# Nanobody mutations at an acidic surface of a halobacterial RidA protein

A surface crowded with carboxylates poses a chemical problem for a binder. Acidic side chains are well hydrated, and covering them is costly unless hydrogen bonds, opposite charges or nonpolar packing compensate for the displaced water. The target, a RidA family protein from Halobacteria, presented such a site, formed from helices and loops. Every structure described here was a computed model, and every binding outcome a prediction rather than a measurement.

Target sequence: MSERITVSSGSTFEEQFGYSRAVRKGNVVKVSGTAALRDGEVVAPGDPYEQTKYILEVIEDALHEADASIDDVVQSRVYVTDFSDWEEIGRAHREVFGDVKPANTMVEISGLPKEELLLEIEVEAVVA

Starting nanobody (VHH) sequence: QVQLQESGGGLVQAGDSLRLSCAASGRTDSLRVMGWFRQAPGKEREFVAGISLYLGLTHYADFVKGRFTISRDNVKNTVYLQMNSLKPEDTAVYYCAAGLEPARYYVEDEYDYWGQGTQVTVSS

A model of the two together, with the target as the first chain:
């Protein structure tokens, strides 16, 4: 009944701050806010389309580890540092979610941990 | 253990098309990305195209300019590189590569497995 799956990115910050890359409890999966970072380096600086594609690949990997998939996503929340990037971010989002069409929020925020990070995405999935 | 086998290389004339195939075998369920690199004589190996295996997202080097298309066959564990409008400058050994993690597609060191390569020669 109370099965709980946690997915780790291997980051020491997860232990230090007490969080997981993703958590599944029952049929609900939450994937933490994900940015285009790999080994402390920003992926595709200055390119919101490529950063979004990378982010969504990492999210799919986390969903897969929680026995879920992109098809299970019911909500995506997109946090951008510059709203003018919305068309490029949306293009990548559509390439992944075009048939799934999850509920979506996109809002502008004051910043992310590194200046070159243009956005962060979190998702919620519900597995049947 | 993953093994990659390229095929489809050959000699063609400028302007022709060619399709390369890369079949993956072994423990392929852990693969996350596959891609193509090429190496011309006397040059360093360079990225051509990559594809994510779960989402099917594609990535291309700038010199491709829409002439090449990477695709996958989910049933056969095979990726393809359709090369159109070939130029003599495309002459190279083309290598298939595969990686275990979401990758910076253009970074050679992030790929864990490599094929033996297939020669593509484009005559003028």
């Amino acid at each position: 009944m109370s099965e709980r799956i946690t997915v780790s990115s291997g980051s020491t910050f997860e232990e230090q701050f007490g969080y997981s890359r993703a958590v599944r409890k029952g049929n609900v999966v939450k994937v933490s806010g994900t940015a285009a970072l790999r080994d402390g380096e920003v992926v595709a600086p200055g390119d919101p389309y490529e950063q979004t594609k990378y982010i969504l690949e990492v999210i799919e990997d986390a969903l897969h580890e929680a026995d879920a998939s992109i098809d299970d996503v019911v909500q995506s929340r997109v946090y951008v540092t510059d709203f003018s990037d919305w068309e490029e971010i949306g293009r990548a989002h559509r390439e992944v979610f075009g048939d799934v069409k999850p509920a979506n929020t996109m809002v502008e925020i004051s910043g992310l941990p590194k200046e070159e990070l243009l956005l962060e995405i979190e998702v919620e999935a519900v597995v049947a | 253990q993953v093994q990659l086998q390229e095929s489809g290389g050959g000699l063609v004339q400028a302007g022709d098309s060619l399709r390369l195939s890369c079949a993956a075998s072994g423990r392929t369920d852990s693969l996350r990305v596959m891609g193509w690199f090429r190496q011309a004589p006397g040059k360093e190996r360079e990225f051509v195209a990559g594809i994510s295996l779960y989402l099917g997202l594609t990535h291309y080097a700038d010199f491709v300019k829409g002439r090449f298309t990477i695709s996958r066959d989910n049933v056969k564990n095979t990726v393809y590189l359709q090369m159109n409008s070939l130029k003599p400058e495309d002459t190279a050994v083309y290598y298939c590569a595969a990686g275990l993690e979401p990758a910076r597609y253009y970074v050679e060191d992030e790929y864990d497995y490599w094929g033996q390569g297939t020669q593509v020669t484009v005559s003028s």

Residues were numbered sequentially along each chain, not by an antibody convention. Each trial was made on, and compared with, the best design so far, termed the template.

## Arginines of CDR3 and CDR1

In trial 1, the variant mutating binder arginine 104 to serine was predicted to engage the target about as strongly as the template did. Arg104 had formed a salt bridge with target Glu41 and rested against Val43, whereas serine only grazed target Arg38, Val43 and Tyr54. The salt bridge apparently contributed little on balance, and the mutation was not kept.

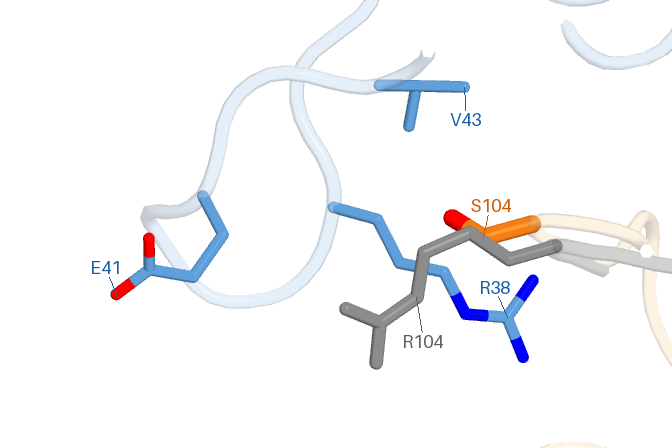
Arginine 104 to serine beside target Arg38, Glu41 and Val43, with the old side chain in gray, the new one in orange and target residues in blue. In every panel, a dashed line is a polar contact in that particular model; the text goes by what most predictions agree on, which may be fewer bonds.

With binder arginine 32 mutated to glycine in trial 2, predicted affinity held roughly steady. The salt bridge to target Asp61 disappeared and the binder shifted. Binder His59 traded its hydrogen bond with target Glu50 for one with Glu57, against which His59 and Ala103 now packed in place of Pro102. Binder Glu101 also lost its salt bridge to target Arg38. The new contacts may have offset the losses, and the template was unchanged.

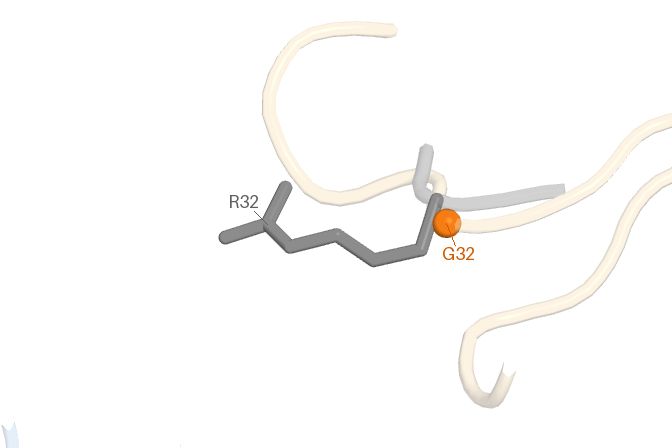
Arginine 32 to glycine, with the old binder superimposed on the new pose and no target residue near enough to be drawn.

## CDR2 against the target helices

Trial 3 mutated binder leucine 55 to alanine, and the predicted verdict was a severely impaired binder. Leu55 had lain against target Leu56, Ile70 and Val96, as well as Glu57 and Glu60. The variant could not be placed reliably on the target, so its contacts were unknown. A methyl group was presumably too short to cover this nonpolar patch, and Leu55 was retained.

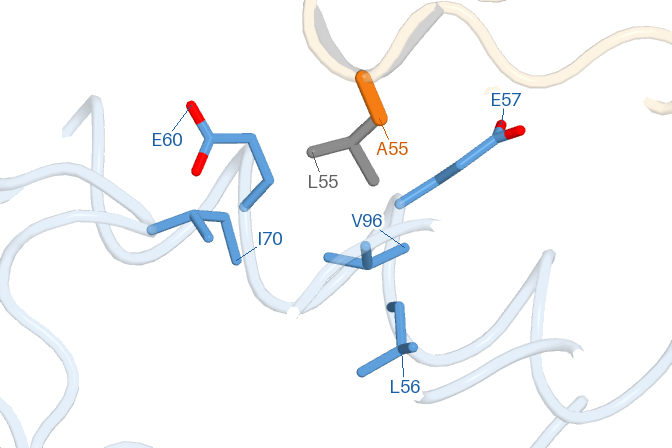
Leucine 55 to alanine, overlaid on the earlier pose among target Leu56, Glu57, Glu60, Ile70 and Val96.

In trial 4, with leucine 55 to threonine, leucine 57 to glutamine and glutamate 110 to aspartate in place, the binder was expected to bind far worse. In the template, Leu57 had contacted target Lys53, Glu57 and Val96, while Glu110 had formed a salt bridge with target Arg38. No dependable pose emerged. Making both leucines polar and shortening the acid could each have mattered, but their effects were inseparable. None was carried forward.

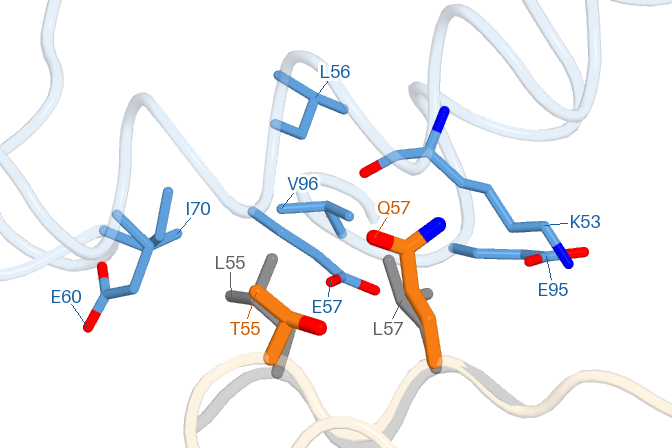
Leucine 55 to threonine and leucine 57 to glutamine, overlaid on the earlier pose near target Lys53, Leu56, Glu57, Ile70 and Val96.

Given binder leucine 57 to asparagine in trial 5, modelled binding dropped steeply, and the binder's position became uncertain. Asparagine is close to leucine in size, but its polar amide was probably a poor partner for target Val96 and the hydrocarbon stem of Lys53. The mutation was discarded.

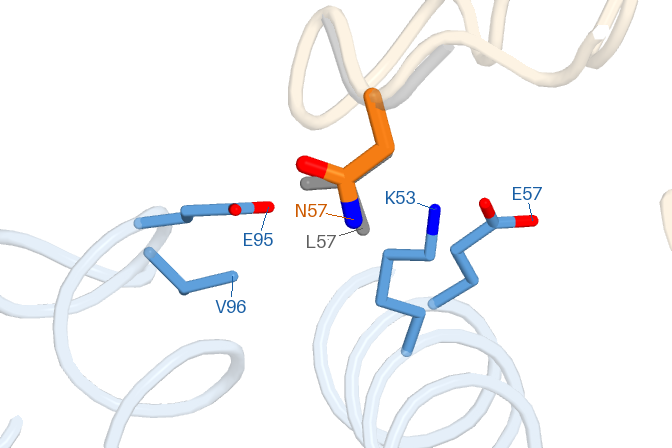
Leucine 57 to asparagine, overlaid on the earlier pose beside target Lys53, Glu57, Glu95 and Val96.

Trial 6, binder histidine 59 to proline, registered a large decline from the template in predicted affinity. His59 had hydrogen-bonded to target Glu50 and leaned on Lys53, and the variant had no trustworthy pose. Proline could not supply that bond and may also have distorted the adjacent backbone, where binder Thr58 bonded to target Lys53. His59 stayed.

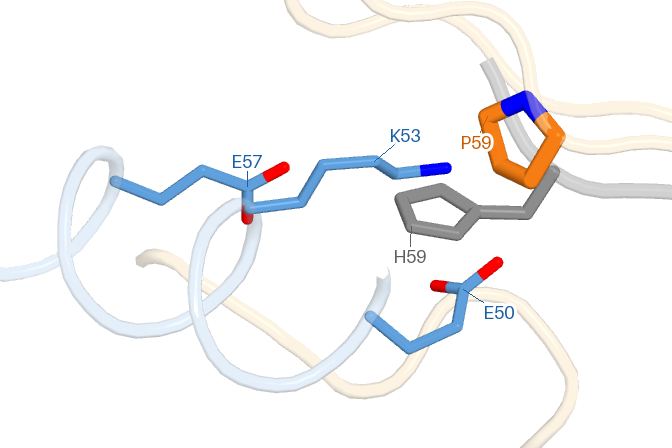
Histidine 59 to proline beside target Glu50, Lys53 and Glu57.

In trial 7, the variant mutating binder leucine 57 to valine was predicted to engage the target far less strongly than the template did. Its placement was unresolved, and it was set aside. Nonpolar character alone seemed insufficient: valine is shorter and branches nearer the backbone, so it may have fallen short of target Lys53 and Val96.

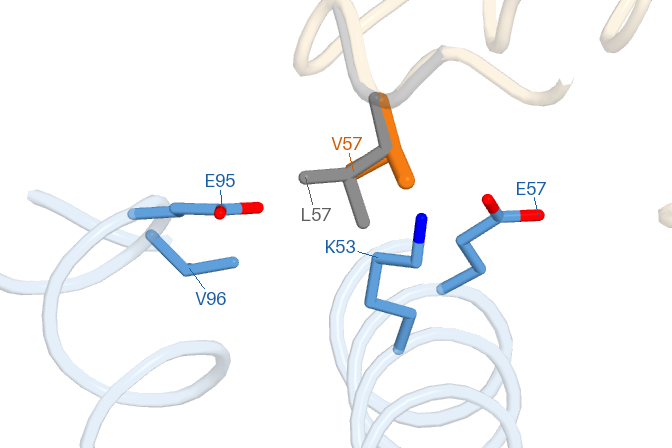
Leucine 57 to valine, superimposed on the earlier pose with target Lys53, Glu57, Glu95 and Val96.

With binder leucine 57 mutated to tryptophan in trial 8, computed affinity went down sharply. No reliable complex was obtained, but the rigid indole was plausibly too bulky for the space leucine had occupied between target Lys53, Glu57 and Val96. The template kept its leucine.

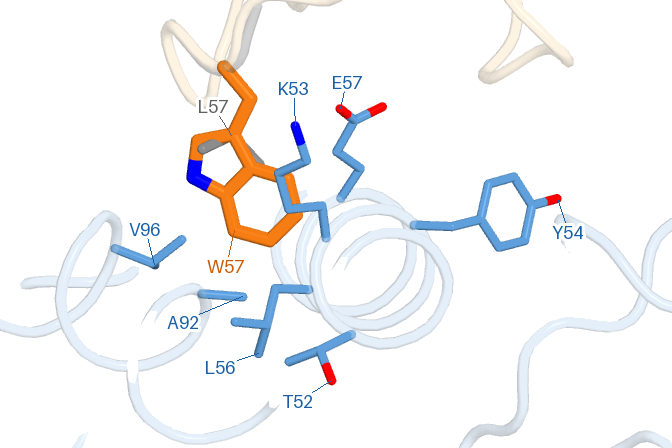
Leucine 57 to tryptophan, overlaid on the earlier pose among target Thr52, Lys53, Tyr54, Leu56, Glu57, Ala92 and Val96.

Trial 9 mutated binder leucine 57 to glycine, and the prediction was a greatly impaired binder with no well-defined pose. Glycine removed the side chain that had met target Lys53 and Val96, and may have loosened the loop. Together with the earlier replacements, this suggested that the position needed both the shape and the nonpolar surface of leucine. The starting design remained the template.

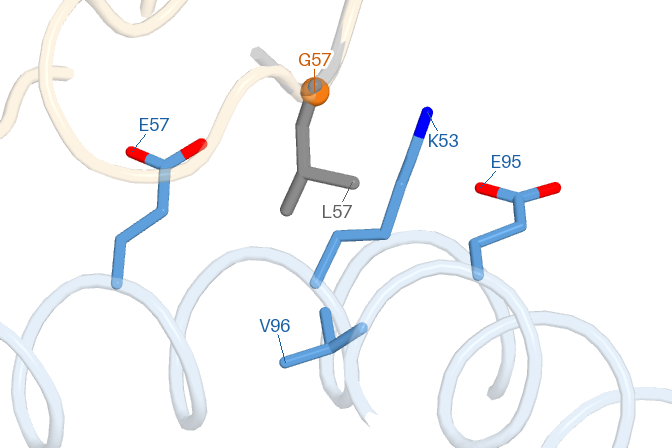
Leucine 57 to glycine, placed on the earlier pose beside target Lys53, Glu57, Glu95 and Val96.

In trial 10, with tyrosine 54 to arginine in place, the binder was expected to bind better. Binder Tyr54 had packed against target Glu60 and His64 and hydrogen-bonded to the latter. Arginine lost that bond but preserved the packing and added salt bridges to target Glu60 and Asp61. Its long, positively charged side chain appeared to suit this acidic stretch of helix, and the variant became the template.

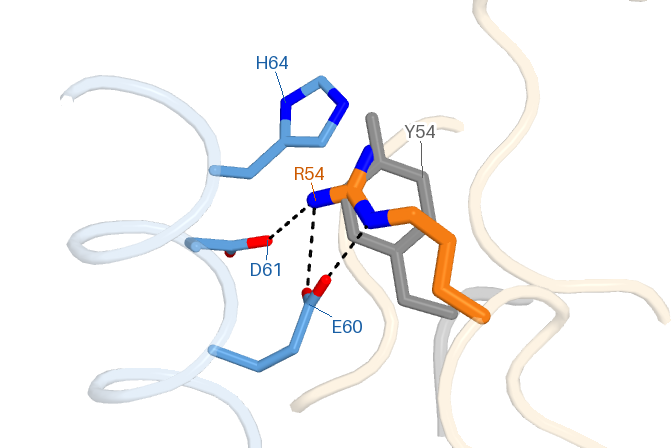
Tyrosine 54 to arginine beside target Glu60, Asp61 and His64.

Given the binder mutations arginine 32 to tyrosine, valine 33 to alanine and leucine 55 to isoleucine in trial 11, predicted binding fell far below that of the new template. There, Arg32 had only brushed target Asp61 and Val33 had made no persistent contact, whereas Leu55 had met target Glu57, Glu60, Ile70 and Val96. Altered branching at position 55 was therefore a plausible cause, although it was not isolated and the variant could not be positioned with confidence. The template was retained.

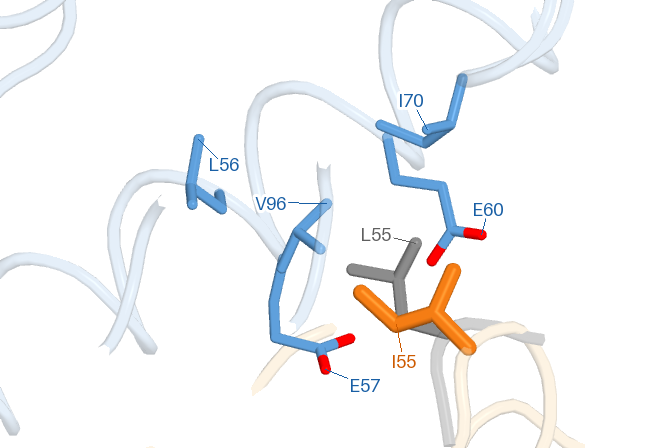
Leucine 55 to isoleucine among target Leu56, Glu57, Glu60, Ile70 and Val96.

Trial 12, binder leucine 55 to valine, marked a steep decline in predicted affinity and left the pose undetermined. Like alanine, valine was nonpolar but probably lacked the reach to fit against target Ile70 and Val96. It was not adopted.

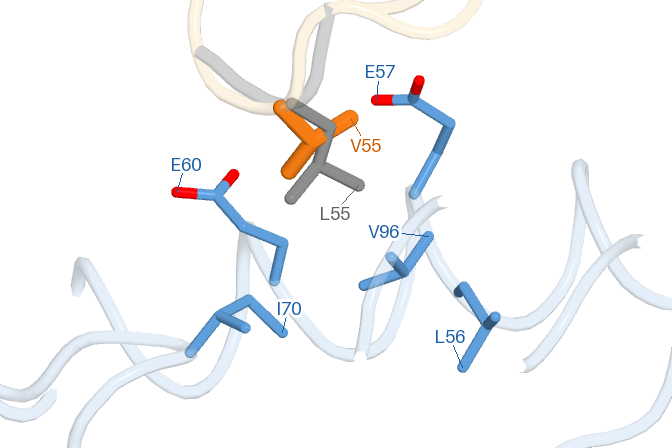
Leucine 55 to valine, overlaid on the earlier pose with target Leu56, Glu57, Glu60, Ile70 and Val96.

In trial 13, the variant mutating binder serine 52 to tyrosine was predicted to engage the target more strongly than the template did. Serine had hydrogen-bonded to target Glu57, whereas tyrosine lay against both Glu57 and target Tyr54. The backbones of binder Leu53 and Arg54 gained hydrogen bonds to Glu57, and Arg54 packed against it. In exchange, binder Leu55 and Leu57 ceased packing against Glu57, and Arg54 lost its salt bridge to target Glu60. Aromatic packing and backbone bonds seemingly outweighed these losses, and Tyr52 joined Arg54 in the template.

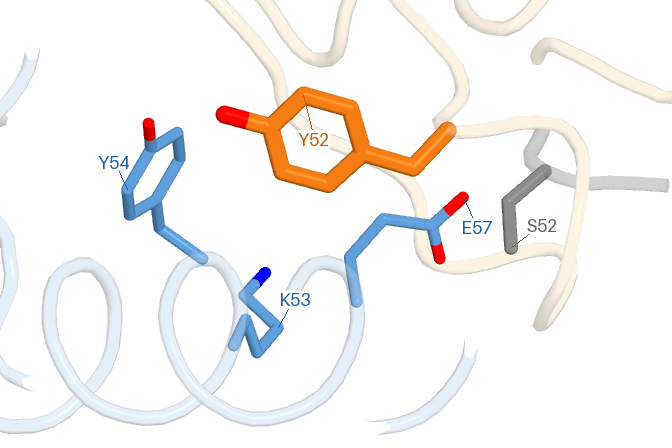
Serine 52 to tyrosine beside target Lys53, Tyr54 and Glu57.

## CDR3 against the target loop

Under the binder mutations valine 33 to alanine, glutamate 101 to lysine and alanine 103 to proline in trial 14, predicted affinity went up. Glu101 had paired with target Arg38 while lying near the like-charged Asp39. Lysine reversed this arrangement, bridging to Asp39 and packing against Arg38 despite their shared charge. Position 33 still made no lasting contact, and Pro103, like alanine, only skimmed target Arg38 and Tyr54. Elsewhere, binder Arg54 gained a hydrogen bond to target His64, and binder Tyr105 lost one to target Glu50. The new charge pairing or a stiffer loop might have helped, but no single mutation could be credited. All three entered the template.

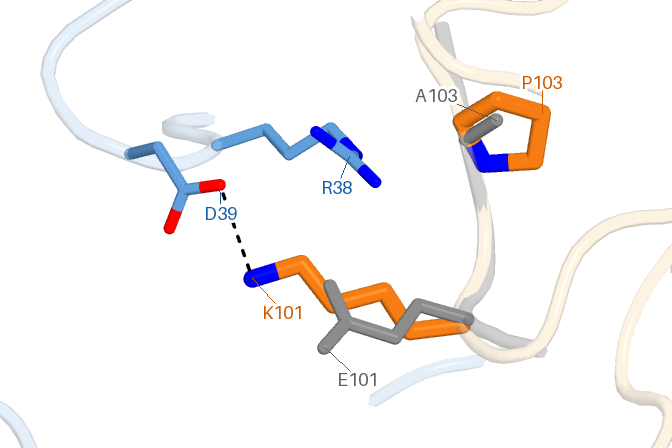
Glutamate 101 to lysine and alanine 103 to proline beside target Arg38 and Asp39.

Given binder tyrosine 106 to phenylalanine in trial 15, modelled binding dropped greatly. Tyr106 had rested against target Ala44 and hydrogen-bonded to its backbone, whereas phenylalanine held no stable contact. Packing was also lost between binder His59 and target Lys53 and between binder Pro102 and target Glu57. Binder Leu55 and Arg104 gained packing against target Glu57 and Arg38, respectively, and the charge of binder Lys101 no longer lay close to Arg38. Because only a hydroxyl had been removed, its hydrogen bond probably anchored the ring to the target loop. Tyr106 was retained.

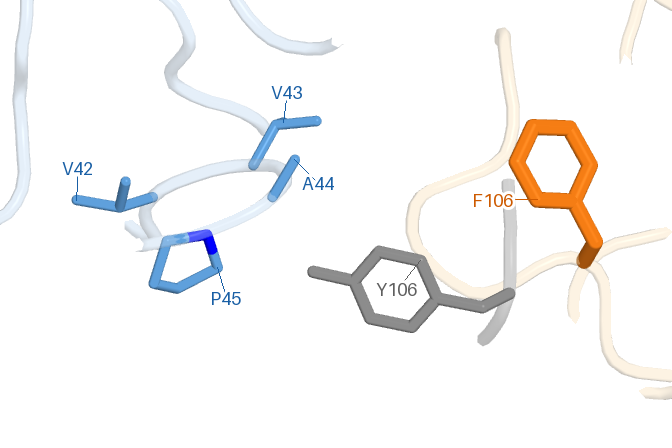
Tyrosine 106 to phenylalanine beside target Val42, Val43, Ala44 and Pro45.

## The interface as a whole

The best design came from trial 14 and was predicted to bind far better than the starting nanobody. Its new residues were Ala33, Tyr52, Arg54, Lys101 and Pro103.

Final sequence: QVQLQESGGGLVQAGDSLRLSCAASGRTDSLRAMGWFRQAPGKEREFVAGIYLRLGLTHYADFVKGRFTISRDNVKNTVYLQMNSLKPEDTAVYYCAAGLKPPRYYVEDEYDYWGQGTQVTVSS

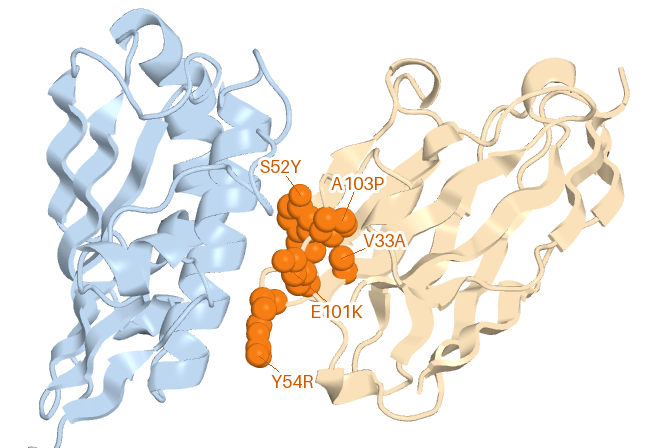
The final complex, with the target in pale blue, the binder in pale orange and side chains that differ from the start as orange spheres.

The predictions favored a closely fitted nonpolar core with polar partners around it. Binder positions 55 and 57 were best served by leucine, covering target Leu56, Ile70, Val96 and Lys53. Tyrosine was favored over serine at 52, with the nearby backbone bonding to target Glu57, and arginine over tyrosine at 54, facing target Glu60 and Asp61. Hydrogen-bonding side chains were preferred at 59 and 106, with histidine meeting target Glu50 and tyrosine the backbone of target Ala44. Binder Lys101 was supported only in combination with Ala33 and Pro103, while the salt bridges of Arg32 and Arg104 seemed individually dispensable in the starting design. The predictions argued against shortening either leucine, placing a polar or bulky residue at 57, introducing proline at 59, and removing the hydroxyl at 106.